Researcher: A methionine on a helix of the Streptomyces tail assembly chaperone offers an antibody Fv a hydrophobic foothold beside several glutamates. This is the target: MAILDFKALLAEAEKAPALELKGLKGETIKLRRFENLPGADFKSVLKYIDIIQSEKVSEEGKIDAMDKCLVAAADKKDGLRDALDKLPMSARNQVFTAWMEEGEAGNS

The starting Fv, numbered sequentially along each chain, is: VH: EVQLVQSGAEVKKPGSSVKVSCKASGYLGRLSLIHWVRQAPGQGLEWIGEIFVLKDKTNYNQKFKDRATLTVDKSTSTAYMELSSLRSEDTAVYYCARTLLVVGPNPDDLIWGQGTLVTVSS VL: DIQMTQSPSSVSASVGDRVTITCKASQGISNYLAWYQQKPGKSPKLLIYAANNLGSGVPSRFSDSGSGTDFTLTISSLQPEDFATYFCQQFKSTPWTFGGGTKVEIK

This is the structural model for those sequences.
């Protein structure tokens, strides 16, 4: 008999994060690799990527969608959301770029 | 270190089509955008369009929308640009370039192919 | 579409000269502007973007200034390897559009 433990599957997905961030209070926030996103978070990321690519969305709207991609990938979503709300646009873009770059490196 | 290697020069007759390939050395990441840009002899650069690898989603310069087709073969890490109904003014060097999906000022991830000369003549 | 108007179309200069190239956007692009160098038979090389962010390996004699619609590339002391054609590019929106180019030639 094979038993699949939901907690064990979640823990496995966090063992090799794409990126680790030091939060504003010093906490570690792990951003999951694209392939390791939970199903609901994966669907959210696809939705926000569509917004990022839209010609009809303002730059502020695209940056907000990038933030939402990061939150979807994070293990500590509330902590990341609060930190992103306090960071300037350039810093938020840097985090998103780093997440994309580390995800691609992990796939090579 | 991703490198982009493009197919060789082509000579085409007016009214025909050309398909230029752009192969990434190694893995072409799913969050990559492949852009196509051309440069007519002695002229500036003109953006044709882009394709987002993850979704095969294209965004075309309106000027080329009816004639250009951008595709990606993920299994071979190769992007393609096809331009139909060729005219003499389509004679140019065609470049592919890769960026990552970003908004704002970070073109440091930009990698250019070496260019492909397409000559359209009778 | 955002049009980019670049001037001058060519510059004759000597090694050591200060060279200034300008671009004007047809509408505001904030700081979403890049400068490229292109030598004959080569693909473009990113020099600088978004208020003095130098590309990899680009010497500090290259700088840019401006915001909104009016932008300037400056080469503070021209070197032999700087004789090339230079393009500005806006990346605020698609289609990406480029200036017509400035050829920097030996005097």
């Amino acid at each position: 008999m094979a038993i699949l433990d939901f907690k064990a599957l979640l823990a496995e997905a966090e063992k090799a994060p794409a990126l680790e961030l030091k939060g504003l209070k010093g906490e570690t926030i792990k951003l999951r690799r694209f392939e390791n996103l939970p199903g609901a978070d994966f669907k959210s990321v696809l939705k926000y990527i569509d917004i990022i690519q839209s010609e009809k969305v303002s730059e502020e709207g695209k940056i907000d969608a990038m933030d939402k991609c990061l939150v979807a990938a994070a293990d500590k979503k509330d902590g990341l959301r609060d930190a992103l709300d306090k960071l300037p646009m350039s810093a938020r873009n840097q985090v998103f770029t780093a997440w994309m770059e580390e995800g691609e490196a992990g796939n090579s | 270190e991703v490198q982009l290697v493009q197919s060789g020069a082509e000579v085409k007759k007016p009214g025909s089509s050309v398909k230029v390939s752009c192969k990434a050395s190694g893995y072409l990441g799913r969050l990559s955008l492949i852009h196509w840009v051309r440069q007519a002899p002695g002229q500036g650069l003109e953006w044709i369009g882009e394709i987002f690898v993850l979704k095969d989603k294209t965004n075309y310069n309106q000027k080329f929308k009816d004639r250009a087709t951008l595709t990606v073969d993920k299994s071979t890490s190769t992007a393609y640009m096809e331009l139909s109904s060729l005219r003499s003014e389509d004679t140019a060097v065609y470049y592919c370039a890769r960026t990552l999906l970003v908004v704002g000022p970070n073109p440091d991830d930009l990698i250019w192919g070496q260019g492909t000369l397409v000559t359209v003549s009778s | 579409d955002i049009q980019m108007t670049q001037s001058p179309s060519s510059v004759s200069a000597s090694v050591g000269d200060r060279v200034t190239i300008t671009c004007k956007a047809s509408q505001g692009i904030s700081n979403y502007l890049a400068w490229y160098q292109q030598k004959p038979g080569k693909s473009p090389k990113l020099l600088i973007y978004a208020a003095n962010n130098l590309g990899s390996g680009v010497p500090s004699r290259f700088s840019d200034s401006g915001s909104g619609t009016d932008f300037t590339l400056t080469i503070s002391s021209l070197q032999p390897e700087d004789f090339a054609t230079y393009f500005c590019q806006q990346f605020k929106s698609t289609p990406w559009t480029f200036g017509g180019g400035t050829k920097v030639e030996i005097k």

How do they meet?

Modeller: Every structure and effect here comes from structure prediction, and none from binding measurements. That methionine, target M100, lies against VH L31. VH F52, L54 and L101 together cover target F34, L46, I49, I52 and Q53, while VH V103 rests on target K62, I63 and M66. VL Y32 and T94 hydrogen-bond to target E59 and E55, respectively.

Researcher: The first step is VH P107N, at a CDR-H3 proline with no steady target contact. What happens?

Modeller: It is predicted to be beneficial and becomes the reference, the best design so far. The asparagine has no steady contact either, but the pose shifts: VH R30 engages target M100 and E101, while some packing elsewhere is lost. Removing proline may let the loop settle differently.

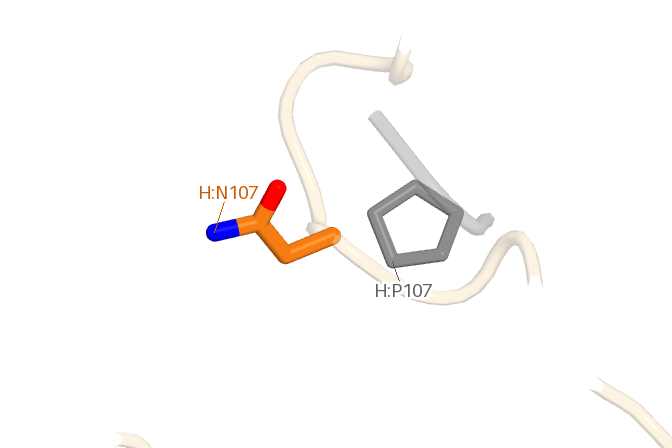
VH P107N, old side chain gray and new orange, with no target residue (blue in other close-ups) near enough to draw. The close-ups each come from a single predicted structure, whose polar contacts are dashed; a bond that most other predictions lack is treated as absent in the text.

Researcher: VH K55, in CDR-H2, forms a salt bridge with target D50. What about K55L?

Modeller: It underperforms in silico, so lysine stays. The leucine variant has no reliable pose. Losing the charge pair may matter in this particular background, but that is an inference.

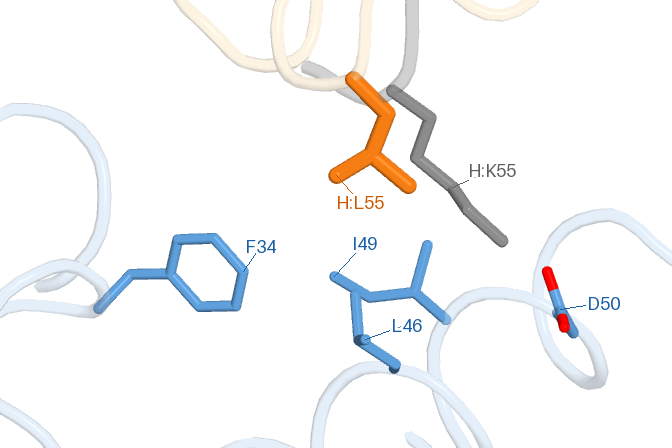
VH K55L with target F34, L46, I49 and D50.

Researcher: VH L101, in CDR-H3, lies against target I52 and Q53. How does L101N fare?

Modeller: It is predicted to be strongly deleterious and is dropped. No convincing placement emerges. Asparagine is close to leucine in size but polar, and probably covers the target's isoleucine poorly.

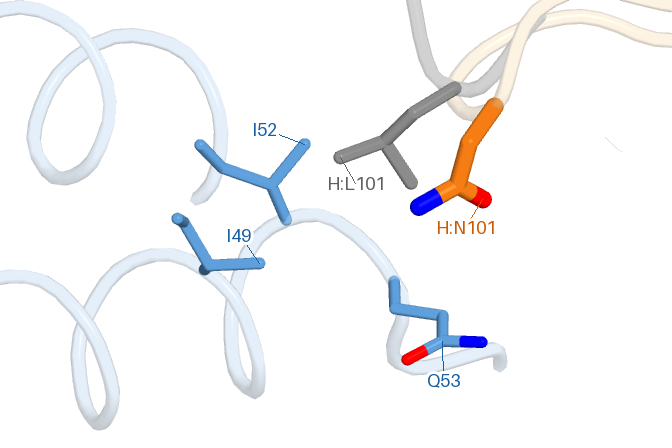
VH L101N, laid onto the earlier pose, with target I49, I52 and Q53.

Researcher: And VH F52Y, where the CDR-H2 phenylalanine rests on target I49 and Q53?

Modeller: It underperforms the reference by a wide margin in silico. The pose is uncertain. Tyrosine adds only a hydroxyl, so perhaps the ring's tip has no room or hydrogen-bond partner for one.

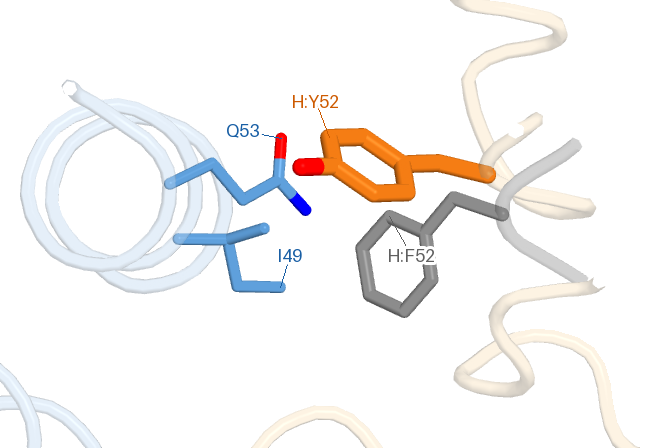
VH F52Y with target I49 and Q53.

Researcher: Nearby, VH L54 touches target F34, I49 and M100. What does L54T do?

Modeller: The predicted effect is strongly deleterious, and leucine remains. The variant cannot be placed with confidence. All three partners are hydrophobic, and a shorter, more polar threonine probably cannot span them.

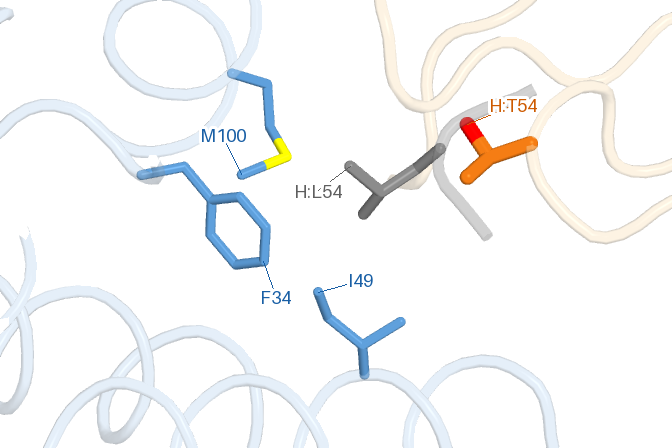
VH L54T with target F34, I49 and M100.

Researcher: VH Y27, in CDR-H1, hydrogen-bonds to target E101 and leans on E104. What about Y27N?

Modeller: It is predicted to be neutral, leaving the reference unchanged. Asparagine only grazes target A105, which suggests that the tyrosine's contacts contribute little in this design.

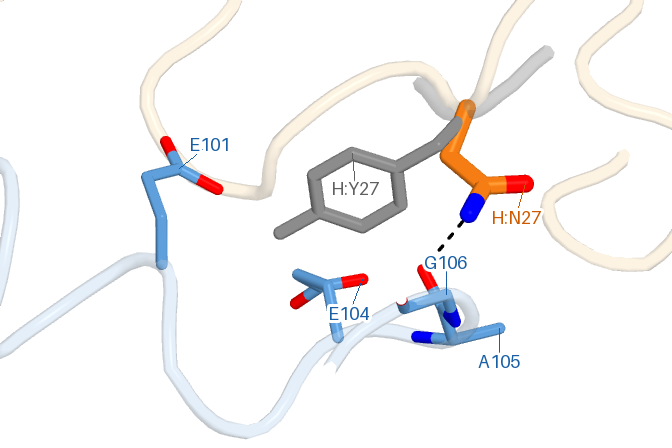
VH Y27N with target E101, E104, A105 and G106.

Researcher: VH L100, in CDR-H3, has no persistent target contact in the reference. What comes of L100R?

Modeller: It outperforms in silico, making VH L100R/P107N the reference. Arginine makes no persistent contact either, so contacts do not explain the gain. A positive charge might suit the acidic target surface from a distance.

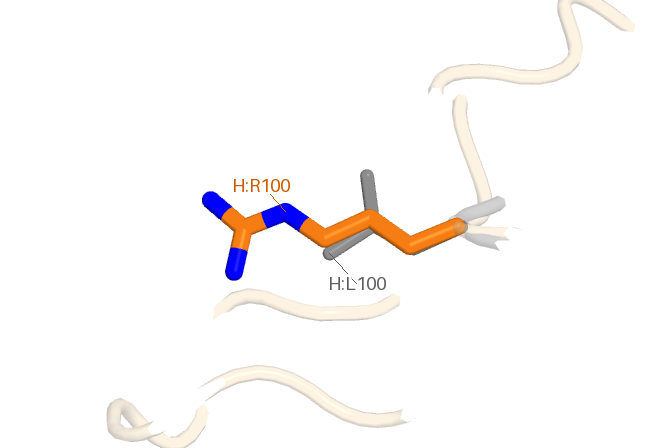
VH L100R, with no target residue near enough to draw.

Researcher: VH Y27 now simply leans on target E104. How does Y27R compare?

Modeller: The prediction is neutral, and tyrosine stays. Arginine keeps that packing and adds a salt bridge to target E104. Such a pair may barely repay the cost of displacing water from both charges.

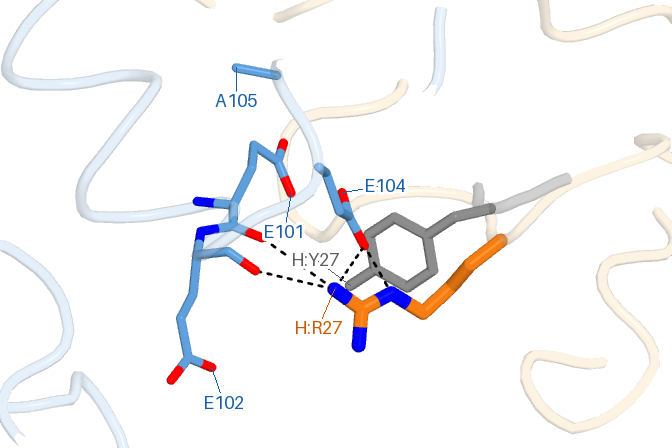
VH Y27R with target E101, E102, E104 and A105.

Researcher: VH S32, also in CDR-H1, just brushes target E101. What about S32R?

Modeller: This mutation is predicted to be strongly deleterious and is set aside. There is no dependable pose to inspect. Despite the nearby glutamates, arginine may be too bulky for the space serine occupies.

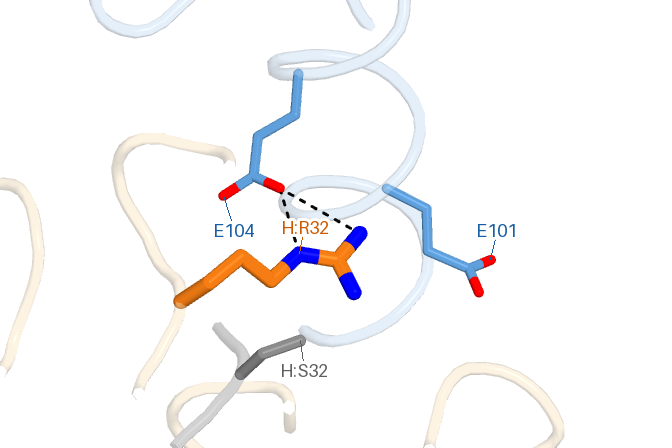
VH S32R with target E101 and E104.

Researcher: VH K55 now touches target L46, hydrogen-bonds to its backbone and pairs with target D50. What does K55L do in this reference?

Modeller: It outperforms by a wide margin in silico, and VH K55L/L100R/P107N becomes the reference. Leucine only skims target L46, I49, D50 and Q53. Elsewhere, VH V103 gains packing against target K62, M66 and M89, while VH V102 loses target M66 and F96, and VH L54 loses target M100. The benefit may come from this resettling. The same mutation underperforms without VH L100R, so its predicted effect depends on the background.

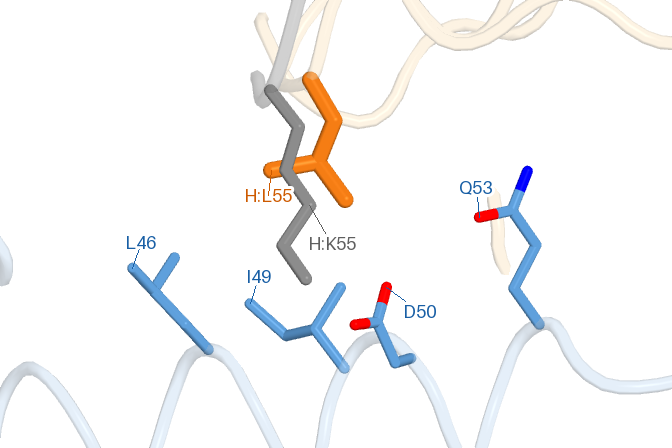
VH K55L with target L46, I49, D50 and Q53.

Researcher: Here VH Y27 hydrogen-bonds to the side chain and backbone of target E104, and lies along E104, A105 and S108. And Y27M?

Modeller: It is predicted to be neutral and is not carried forward. Methionine keeps only a glancing contact with target E104, so those hydrogen bonds appear dispensable.

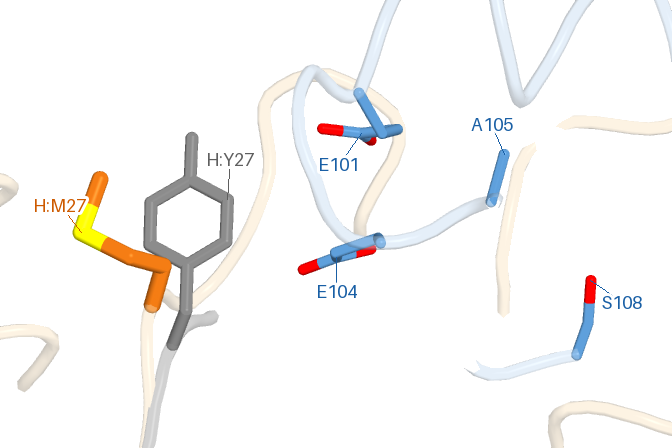
VH Y27M with target E101, E104, A105 and S108.

Researcher: VH G29, in the same loop, scarcely reaches target E101. What follows from G29H?

Modeller: It underperforms heavily in silico, so glycine stays. Histidine settles against target F34, W99 and M100, but the pose shifts. VH Y27 moves to target R33 and E35, and VH R30 loses its contacts with target M100 and its packing against E104. The added side chain probably displaces a more favorable loop arrangement.

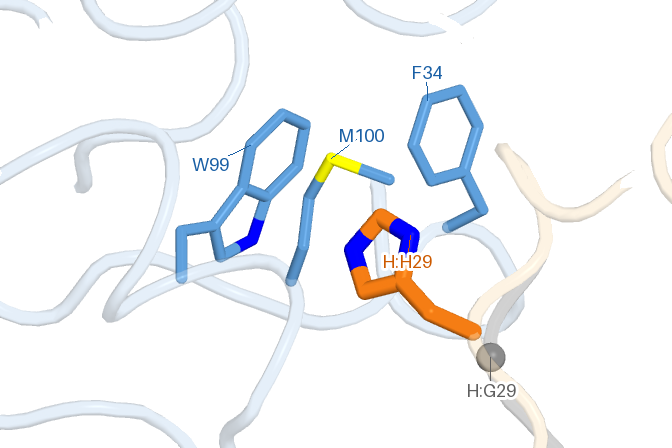
VH G29H, with the old binder laid onto the new pose, beside target F34, W99 and M100.

Researcher: With VH Y27 still against target E104, A105 and S108, how does Y27R fare in this background?

Modeller: Here it is predicted to be deleterious, and the reference stands. Arginine merely brushes target E104 and A105, without its earlier salt bridge. Packing also rearranges: VH V102 regains target M66 and F96, while VH V103 loses target K62 and VH L54 loses target I49. This may partly undo the resettling that accompanies VH K55L.

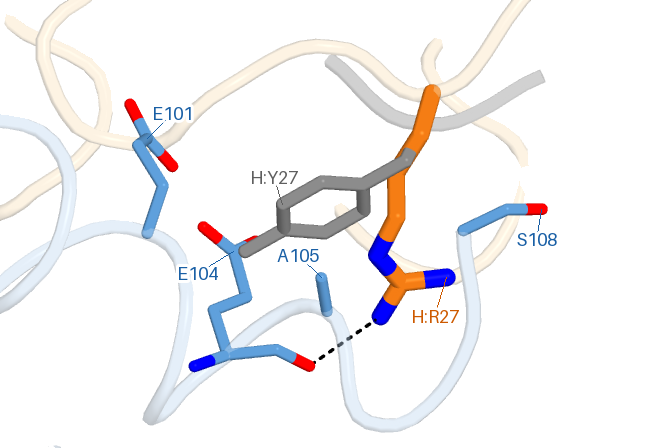
VH Y27R with target E101, E104, A105 and S108.

Researcher: VH G104, in CDR-H3, lightly touches target E59. What about G104H?

Modeller: This step is predicted to be strongly deleterious and is not kept. Histidine hydrogen-bonds to target E59 and lies against E59 and M89. However, among other changes, VH R30 loses its salt bridge to target E104, and VH L31 its packing against target E101. Extra bulk in CDR-H3 may unsettle CDR-H1, or the loop may need glycine's flexibility.

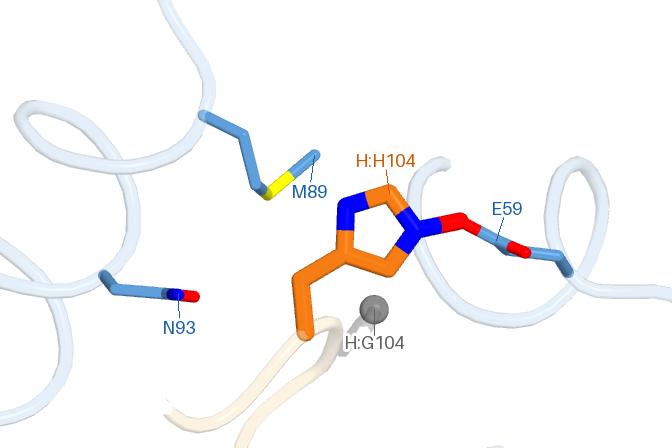
VH G104H with target E59, M89 and N93.

Researcher: VH F52 still rests on target I49 and Q53. What does F52S do?

Modeller: In silico it greatly underperforms, so phenylalanine remains. Serine hardly reaches target Q53, and although VH L55 now meets target I49, that apparently cannot replace the ring. Together with F52Y, this suggests a need for both bulk and a nonpolar tip.

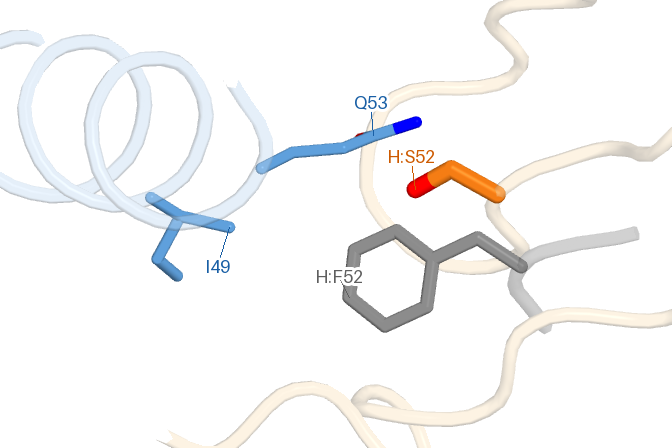
VH F52S with target I49 and Q53.

Researcher: Which design is best overall?

Modeller: VH K55L/L100R/P107N, with VL unchanged. It far outperforms the start in silico, though its predicted interface is only moderately confident. Its sequence is: VH: EVQLVQSGAEVKKPGSSVKVSCKASGYLGRLSLIHWVRQAPGQGLEWIGEIFVLLDKTNYNQKFKDRATLTVDKSTSTAYMELSSLRSEDTAVYYCARTRLVVGPNNDDLIWGQGTLVTVSS VL: DIQMTQSPSSVSASVGDRVTITCKASQGISNYLAWYQQKPGKSPKLLIYAANNLGSGVPSRFSDSGSGTDFTLTISSLQPEDFATYFCQQFKSTPWTFGGGTKVEIK

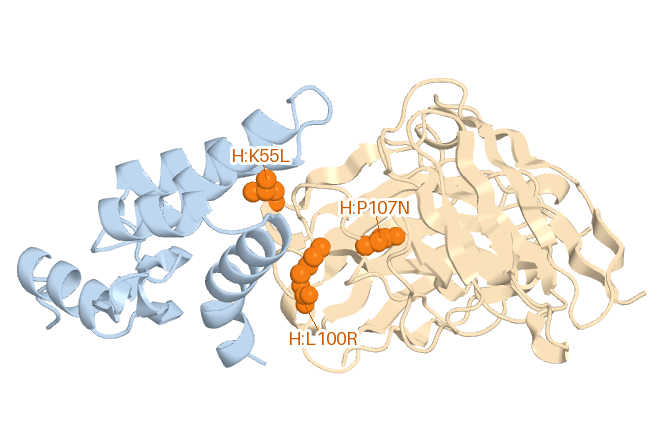
The whole final complex, target pale blue and binder pale orange, with the side chains of VH K55L/L100R/P107N as orange spheres.

Researcher: What does this target want from a binder?

Modeller: The predictions favor nonpolar side chains over target F34, I49, I52 and Q53: phenylalanine at VH 52 and leucines at VH 54 and 101. They also favor asparagine at VH 107 and arginine at VH 100, apparently indirectly, and leucine at VH 55 once that arginine is present.

Other positions carry the modelled interface but are untested by mutation. VH R30 pairs its positive charge with target E35 and E104, and hydrophobic VH L31 covers target F96, T97 and M100. VH V102 meets target N93, VH V103 fits against target K62, M66 and M89, and VL T94 hydrogen-bonds to target E55. VH 27 is fairly tolerant, though arginine there is at best neutral.

The predictions disfavor polar replacements at VH 52, 54 and 101, and bulky ones at VH G29, S32 and G104, even where the larger side chain makes new contacts of its own.